The target is protein N-terminal glutamine amidohydrolase from Reduviidae.

Target sequence: MYKTNTLKIKREHCTYTPCYCEENVWKLCEKIKDSDSDLLENCYVIFVSNDAKQVPIWFQRSGHISRDNLCIWDYHVFLILKDPKETKVYDFDTVLEFPVTFNNYVKQAIKPEYNEHYERLFRVISADIFLSTFASDRSHMRKPDGSYTSDPPFYAPISSKDSTNNIQEFISMNSKIGYGEVMNLKKFCQYFLPNQLD

Starting nanobody, numbered sequentially like the target: DVQLVESGGGLVQAGGSLGLSCAASGTTSSNDLFGWYRQAPGKQREMVATSFVGFPDFYADSAKGRFTISRDNAKNTVYLQMNSLKPEDTAVYYCNYYPHGSKRYGGDYWGQGTQVTVSS

The predicted pose of the binder on its target:
Amino acid sequence: MYKTNTLKIKREHCTYTPCYCEENVWKLCEKIKDSDSDLLENCYVIFVSNDAKQVPIWFQRSGHISRDNLCIWDYHVFLILKDPKETKVYDFDTVLEFPVTFNNYVKQAIKPEYNEHYERLFRVISADIFLSTFASDRSHMRKPDGSYTSDPPFYAPISSKDSTNNIQEFISMNSKIGYGEVMNLKKFCQYFLPNQLD
Amino acid sequence: DVQLVESGGGLVQAGGSLGLSCAASGTTSSNDLFGWYRQAPGKQREMVATSFVGFPDFYADSAKGRFTISRDNAKNTVYLQMNSLKPEDTAVYYCNYYPHGSKRYGGDYWGQGTQVTVSS
Repeated sequence: MYKTNTLKIKREHCTYTPCYCEENVWKLCEKIKDSDSDLLENCYVIFVSNDAKQVPIWFQRSGHISRDNLCIWDYHVFLILKDPKETKVYDFDTVLEFPVTFNNYVKQAIKPEYNEHYERLFRVISADIFLSTFASDRSHMRKPDGSYTSDPPFYAPISSKDSTNNIQEFISMNSKIGYGEVMNLKKFCQYFLPNQLD
Repeated sequence: DVQLVESGGGLVQAGGSLGLSCAASGTTSSNDLFGWYRQAPGKQREMVATSFVGFPDFYADSAKGRFTISRDNAKNTVYLQMNSLKPEDTAVYYCNYYPHGSKRYGGDYWGQGTQVTVSS
């Protein structure tokens, strides 16, 4: 059997802060650059959201057990390692495998579109662009009294050369702004599915 | 603030029917996940039925064919119609509300519960 690429990095050795999925993925991209650098150019960061900020994703650790761990995210972030034979998904919040095959992730966690209100849109960004451009001052996680809705990471907020807070440009599914390309589910699957013979 | 108030519980004979209601206030979205759960003495709380707008209602096997969840979004109220009741349906019934935005912005909410007792 021909082996496909996978990251050397183990889930238990990754930096993880609950509810800070974009920063968990940013730290994963940083680690890939340091330890699996040849694979970085095949890595993509995915922001999934929609205009309503209501995207259903199943098999999430914080999801409702009654509906296969369904979680309605305002946005969610995960990493894809694109591979000609078998593309893999690294979602820190999935109760599926880490990594899980792209086919299994789409079949189980994403599922077909059900109705227009819950349509998922995917901002697909190369990992090196995400590393160099993303910044968050974590203000979106603050309550009116100044406290956090979930404890922030122990490390300093991520900043870039040009910004201290641009997370909303990544969350937005407006194709006229931000980095990368915004895709619907059909195009997203076409981009990451392995080529079929004939 | 979110508040959930259940009503309609009581004592009923086996084979009878009972309707529960859950009046919700302070909710921020019309497309939220609501559920009915129950807990018998000495047992863990279990799902009975859930309603998620735009998706089919979901039922536990013990409830299928006998119980019906429904919603009145104008009144912000969720109902559970229970028919063909059995003594094993005796429990405290809780309303549950799961807001969009996941645990990132808080958890789900629970009502105080309403007692349902089914006598043989």

Everything said here about structures and binding is computed rather than measured.

The first trial makes the mutations Phe55Asn and Phe58Leu in the binder's CDR2. Neither phenylalanine has known partners, because the starting design cannot be placed reliably on the target. Predicted affinity falls. The variant cannot be placed either, so contacts offer no explanation, and the starting design stays.

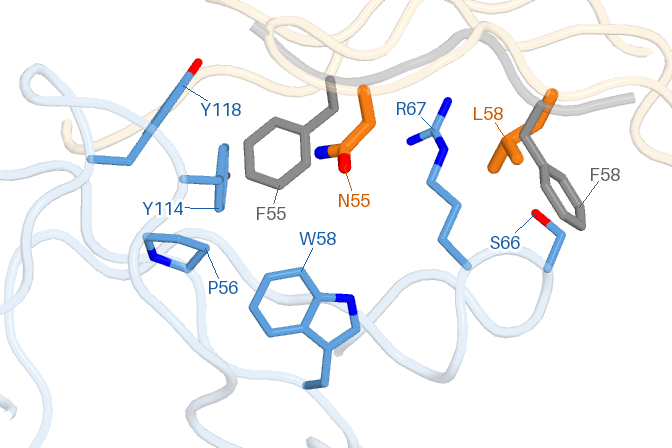
Phe55Asn and Phe58Leu near target Trp58, Arg67 and Tyr118, with old side chains gray, new ones orange and target residues blue. The close-ups each come from a single predicted structure, whose polar contacts are dashed; the discussion ignores those that don't recur across predictions.

The second trial combines Asn31Val in CDR1 with Asp108Asn in CDR3, again at positions with no known contacts. Predicted affinity is essentially unchanged. Val31 rests against target Gln54 and Ile72, while Asn108 finds no lasting partner. The pair is set aside.

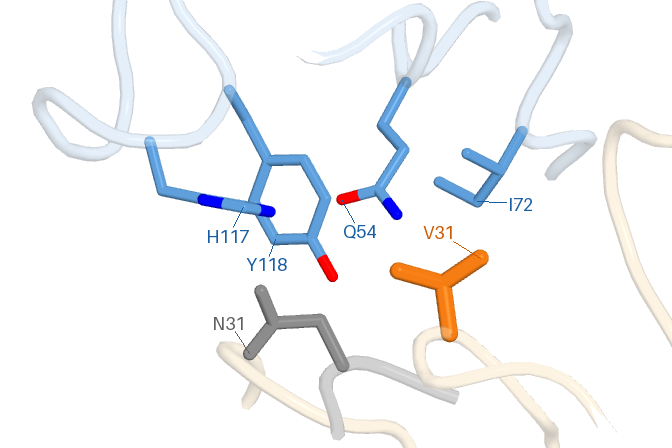
Asn31Val beside target Gln54, Ile72, His117 and Tyr118.

Still on the unplaced starting design, Leu33Ile changes CDR1 and Lys103Tyr changes CDR3. The result is a better predicted binder and becomes the best design so far. Ile33 meets target His64, and Tyr103 lies against target Ser62, Cys71, Ile72 and Trp73. An aromatic ring may suit this largely nonpolar patch better than a flexible, charged lysine, though either mutation could be responsible.

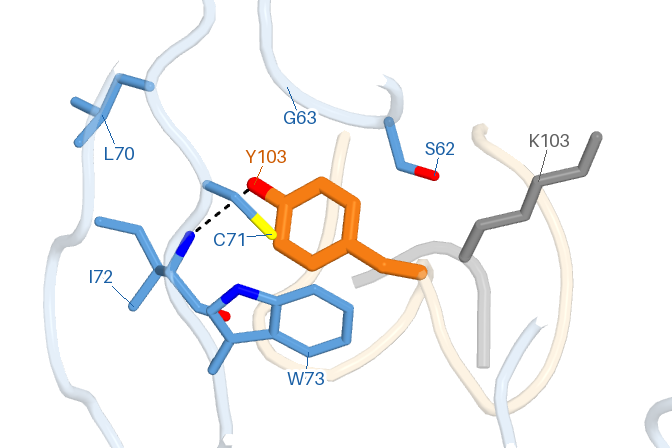
Lys103Tyr with target Ser62, Cys71, Ile72 and Trp73.

Phe52Pro replaces a CDR2 ring that touches target Leu70, Ile72 and Tyr118. It is predicted to destabilize the complex, and the binder's position becomes uncertain again. Proline probably covers too little of this hydrophobic surface, and it may also distort the loop.

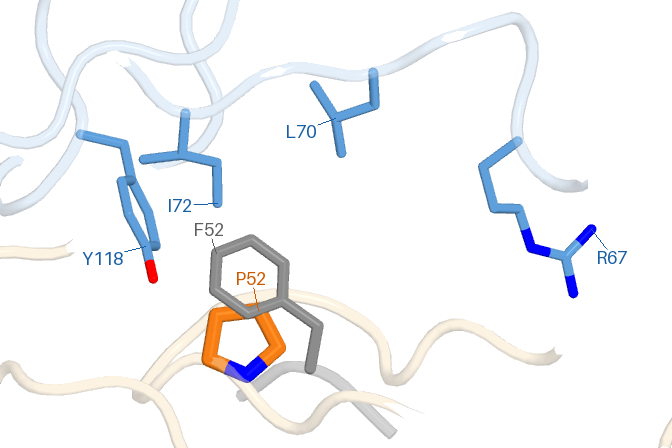
Phe52Pro near target Leu70, Ile72 and Tyr118.

Tyr98Leu and Tyr105Phe alter CDR3, where Tyr98 contacts target His64, and Tyr105 hydrogen-bonds to target Asp74 while touching Met141 and Thr149. Predicted affinity falls sharply, leaving no dependable placement. Phenylalanine lacks the hydroxyl needed for a side-chain hydrogen bond, but losing the ring at 98 could matter as much.

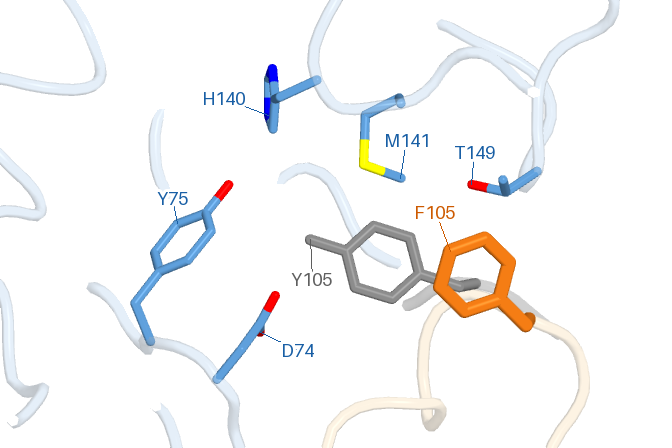
Tyr105Phe with target Asp74, Met141 and Thr149.

Next come Phe55Thr and His100Tyr. The binder's Phe55 sits against target Trp58 and Tyr118, and its CDR3 residue His100 against target Gln54 and Ile72. This is a much poorer predicted binder, with no settled position. Threonine likely cannot replace a ring among aromatic neighbours, and the larger tyrosine may add crowding.

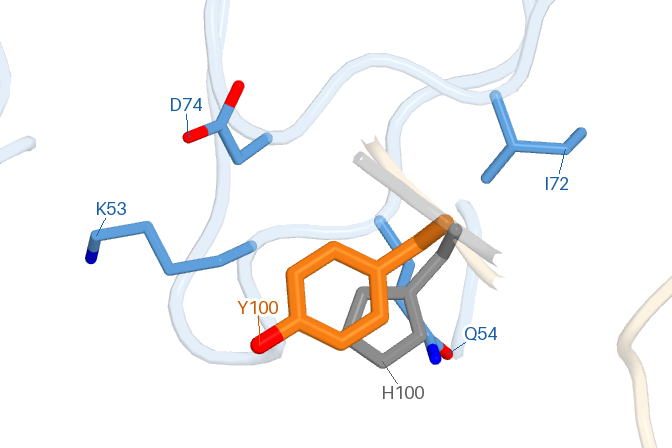
His100Tyr near target Gln54, Ile72 and Asp74.

Pro99Tyr changes a CDR3 residue that makes no consistent contact with the target. The mutation is expected to reduce affinity, and the binding mode becomes unclear. Contacts do not explain this, though the rigid proline may help shape the loop.

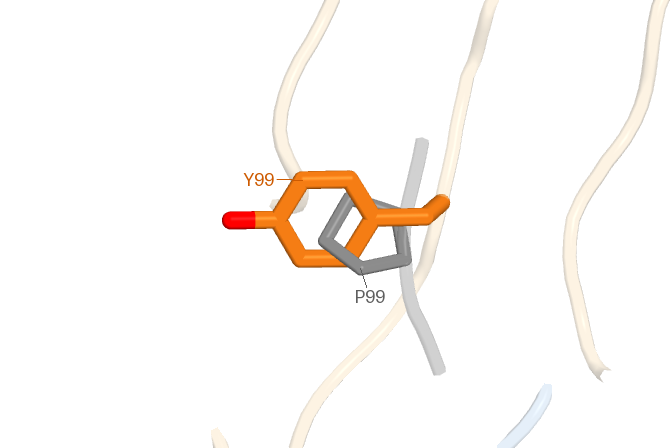
Pro99Tyr, with no target residue close enough to draw.

Asn31Leu and Arg104Tyr replace two polar binder residues. Asn31 hydrogen-bonds to target Gln54 and His117. Arg104, in CDR3, forms a salt bridge with target Asp74, hydrogen-bonds to the backbone of Cys19 and Tyr75, and touches Trp73 and Met141. The pair is predicted to destabilize the complex greatly, and no reliable arrangement emerges. This pose may depend on those polar links, which the replacements cannot reproduce.

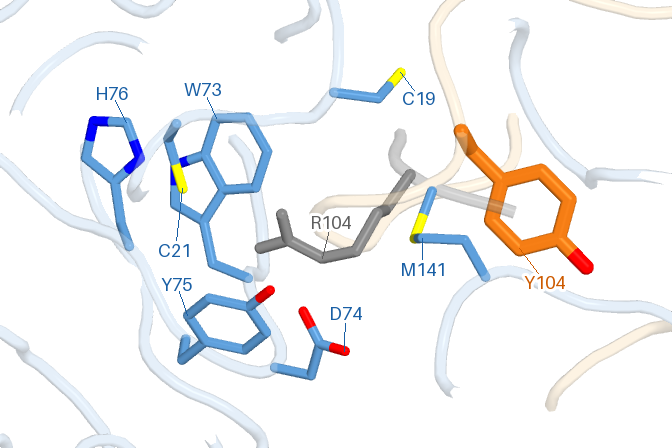
Arg104Tyr among target Cys19, Trp73, Asp74 and Tyr75.

Asn31Val returns, now with Phe52Leu. The binder's Asn31 has its hydrogen bonds to target Gln54 and His117, and its Phe52 covers target Leu70, Ile72 and Tyr118. Predicted affinity rises, making this the best design so far. The binder shifts: Val31 meets target Gln54, Ile72 and Tyr118, Leu52 meets Arg67 and Ile72, and Phe55 now reaches Leu70. In CDR3, His100 leaves target Gln54, Tyr103 leaves Cys71, and Arg104 loses its bond to Cys19. Compact hydrophobic side chains may fit better around the target's Ile72, but the credit cannot be divided between them.

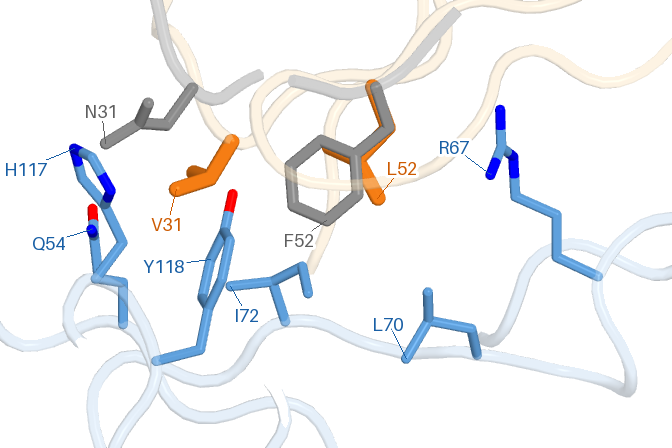
Asn31Val and Phe52Leu with target Gln54, Arg67, Leu70, Ile72 and Tyr118.

In the next trial, Phe55Ala accompanies Ser102Thr in CDR3. Phe55 now nestles among target Pro56, Trp58, Leu70, Tyr114 and Tyr118, whereas Ser102 only grazes target Cys19 and Trp73. A large fall in predicted affinity follows. The binder adopts a different pose, with Ala55 against target His117 and Thr102 hydrogen-bonding to Ile72 and Asp74. These bonds apparently cannot make up for leaving the hydrophobic pocket.

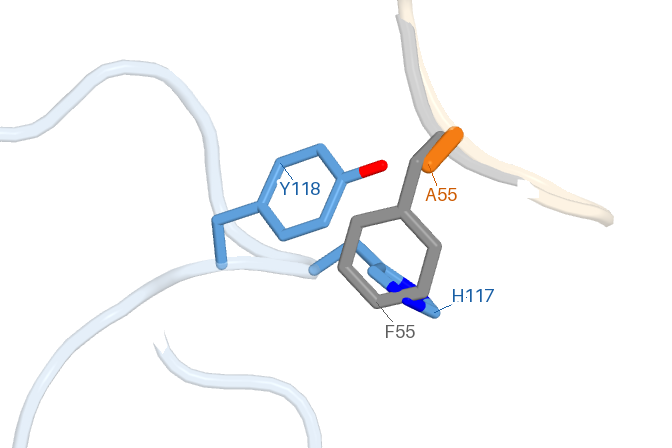
Phe55Ala near target His117 and Tyr118, with the old binder laid onto the new pose.

Phe55Leu changes the same pocket residue, together with His100Thr at a position touching target Ile72. The variant is a poorer predicted binder. Leu55 keeps target Tyr114 and Tyr118 but loses Pro56, Trp58 and Leu70, which suggests an underfilled pocket. Thr100 touches target Gln54 and Ile72, and the binder's Phe58 and Tyr103 add contacts, without rescuing the design.

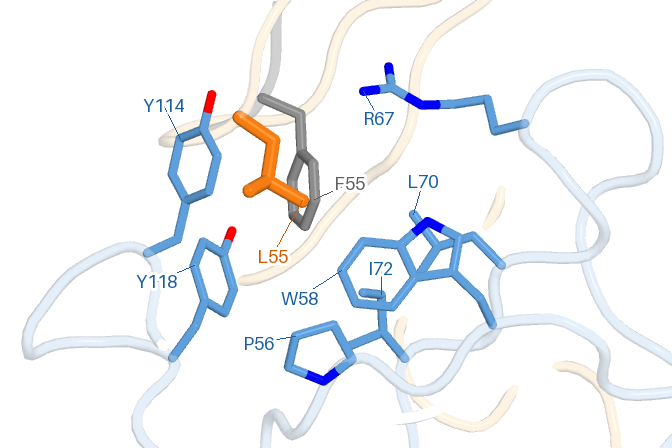
Phe55Leu among target Pro56, Trp58, Leu70, Tyr114 and Tyr118.

Val31Thr and Phe55Ile affect the binder's contact with target Gln54, Ile72 and Tyr118, and the pocket residue once more. Together they are expected to reduce affinity severely, and the binder cannot be positioned with confidence. Threonine puts a hydroxyl by a mostly nonpolar surface and isoleucine lacks a broad, flat face, so either may be responsible.

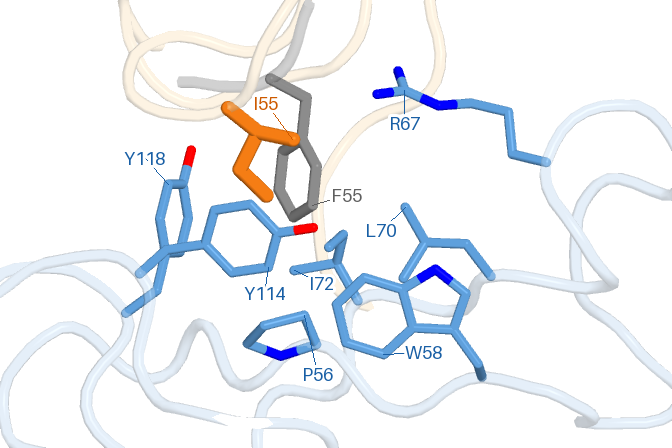
Phe55Ile with target Trp58, Leu70, Tyr114 and Tyr118.

Arg104Ala shortens a binder side chain that, since the shift, only brushes target Thr149. It is predicted to stabilize the complex and is carried forward. Ala104 touches target Ser62, and the binder's Tyr105 gains a hydrogen bond to target Tyr16. With its salt bridge gone, the arginine was probably bulk that kept the loop from settling. What a residue is worth can change with the pose.

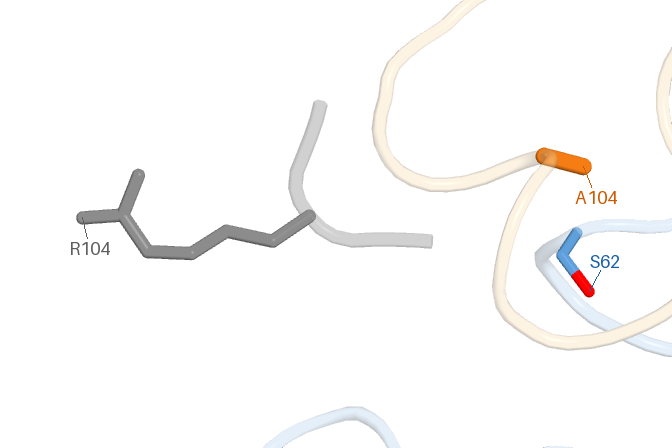
Arg104Ala beside target Ser62, with the old binder laid onto the new pose.

Leu52Lys and Pro56Gln both lie in CDR2. Leu52 touches target Ile72, while the binder's Pro56 touches target Tyr114 and hydrogen-bonds through its backbone to Arg67. Predicted affinity falls steeply, and the pose is no longer well defined. Lysine brings a positive charge to a hydrophobic spot near the target's Arg67, and glutamine may loosen the loop.

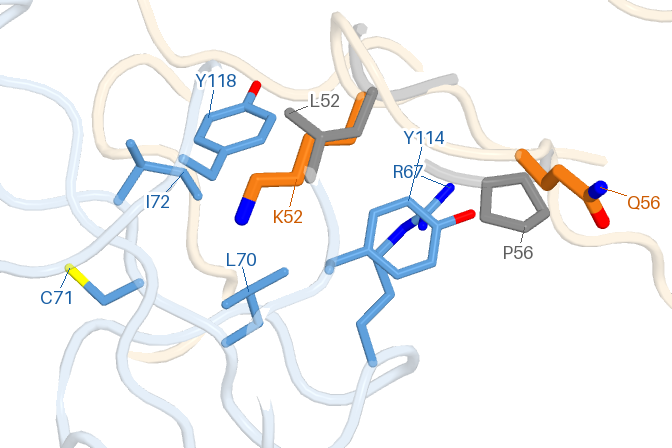
Leu52Lys and Pro56Gln near target Arg67, Ile72 and Tyr114, with the variant laid onto the earlier design's pose.

Phe55Leu is now tried alone, with the binder's ring still seated in its pocket. This makes a far poorer predicted binder. Leucine again reaches only target Tyr114 and Tyr118. With no second mutation involved, the result suggests that hydrophobicity is not enough, and that the pocket needs the ring's size and shape.

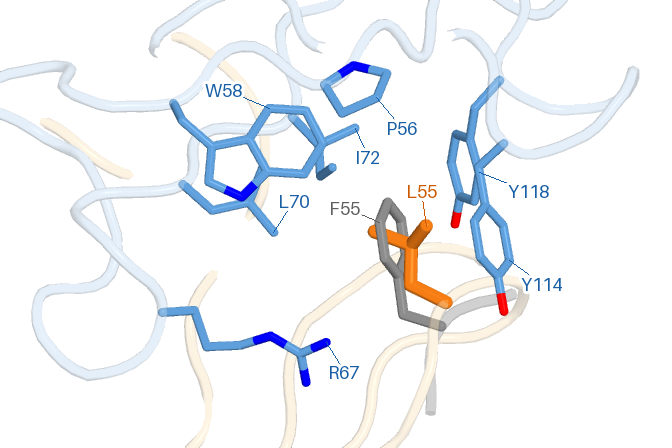
Phe55Leu with target Pro56, Trp58, Leu70, Tyr114 and Tyr118.

Phe55Glu is paired with Tyr105Leu. Phe55 fills the pocket, and Tyr105 hydrogen-bonds to target Tyr16 and Asp93 while resting on Cys19 and Ser62. The combination is expected to reduce affinity greatly. Glu55 hydrogen-bonds to target Tyr114 but gives up the rest of the pocket, a likely poor home for a charge. Leu105 keeps the packing but loses both hydrogen bonds.

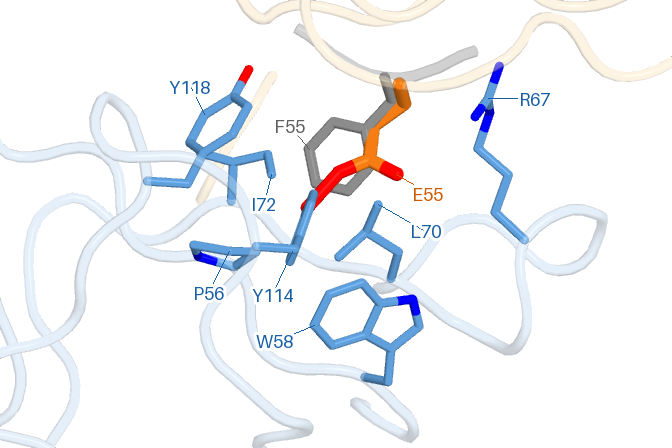
Phe55Glu near target Trp58, Leu70, Tyr114 and Tyr118.

Tyr105Pro changes only the binder tyrosine linked to target Tyr16, Asp93, Cys19 and Ser62. Predicted affinity falls by a wide margin. Pro105 holds no steady contact, the binder's Val31 loses target Ile72, and its Ser102 trades target Cys19 for Trp73. The tyrosine seems to anchor CDR3, although proline's backbone constraint may add to the loss.

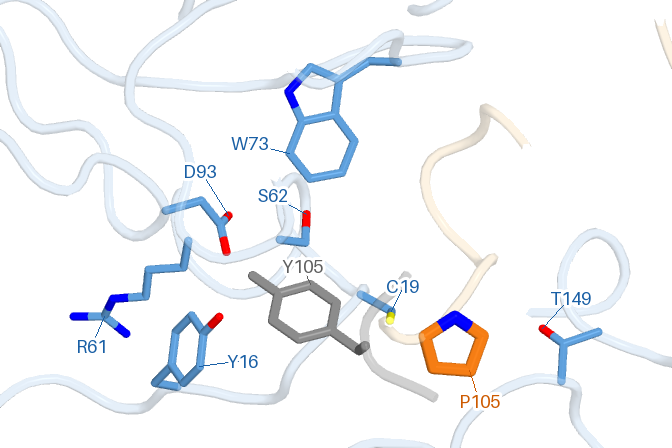
Tyr105Pro with target Tyr16, Cys19, Ser62 and Asp93.

Ser30Arg replaces a CDR1 residue in slight contact with target Gln54. The mutation is expected to enhance affinity and is kept. Arg30 itself has no stable partner, so its contacts do not explain the gain. Elsewhere, the binder's framework residue Met47 comes against target His64 and Ser66, and its Tyr105 loses the bond to target Tyr16, which may reflect a small reseating.

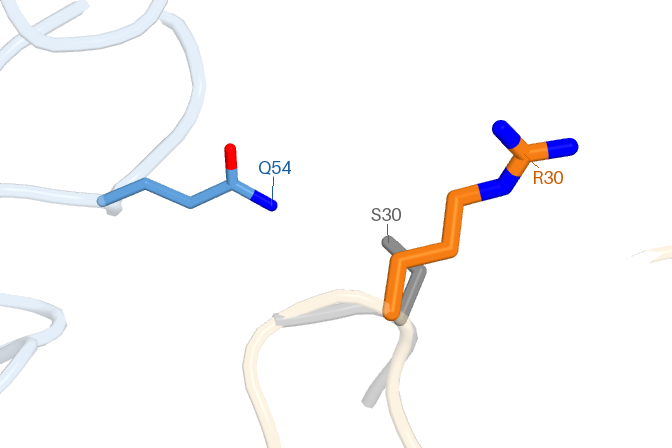
Ser30Arg near target Gln54.

The best design overall carries Ser30Arg, Asn31Val, Leu33Ile, Phe52Leu, Lys103Tyr and Arg104Ala. It is a far better predicted binder than the start, with a confidently modelled interface.

Final sequence: DVQLVESGGGLVQAGGSLGLSCAASGTTSRVDIFGWYRQAPGKQREMVATSLVGFPDFYADSAKGRFTISRDNAKNTVYLQMNSLKPEDTAVYYCNYYPHGSYAYGGDYWGQGTQVTVSS

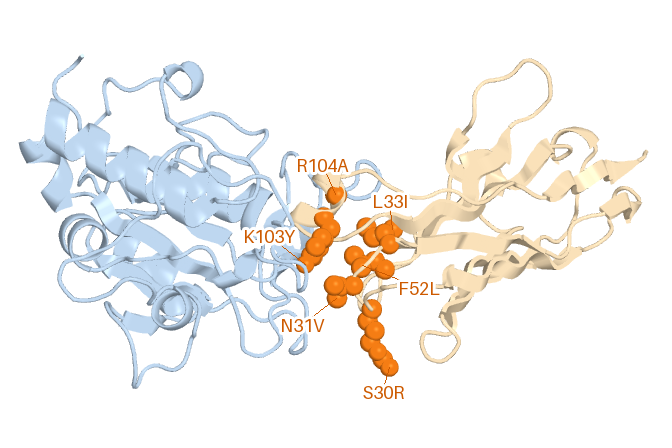
The final complex, with the target pale blue, the binder pale orange and side chains that differ from the start as orange spheres.

Against this target, the predictions most clearly favor phenylalanine at binder position 55, filling the pocket of target Pro56, Trp58, Leu70, Tyr114 and Tyr118. Every variant replacing it fares worse, although only leucine is tested alone. Nearby, they favor compact hydrophobic residues, Val31 and Leu52, against target Ile72. CDR2 is further held by hydrogen bonds from binder Thr50, Val53, Gly54 and Pro56 to target Ser66, Arg67, Asn115 and Tyr118.

In CDR3, the predictions favor a small residue at 104 and tyrosine at 105, whose ring meets target Cys19, Arg61 and Ser62 and whose hydroxyl can bond to Asp93. Binder Tyr98 and Gly101 hydrogen-bond to target Ser62, Gly63 and Ile72, while binder Ile33 and Met47 cover target His64. Arg30 and Tyr103 are retained without a clear contact in the final model. The predictions argue against smaller or polar residues at 55, proline at 52 or 105, replacing Pro99 with tyrosine and, less certainly, a charge at 52.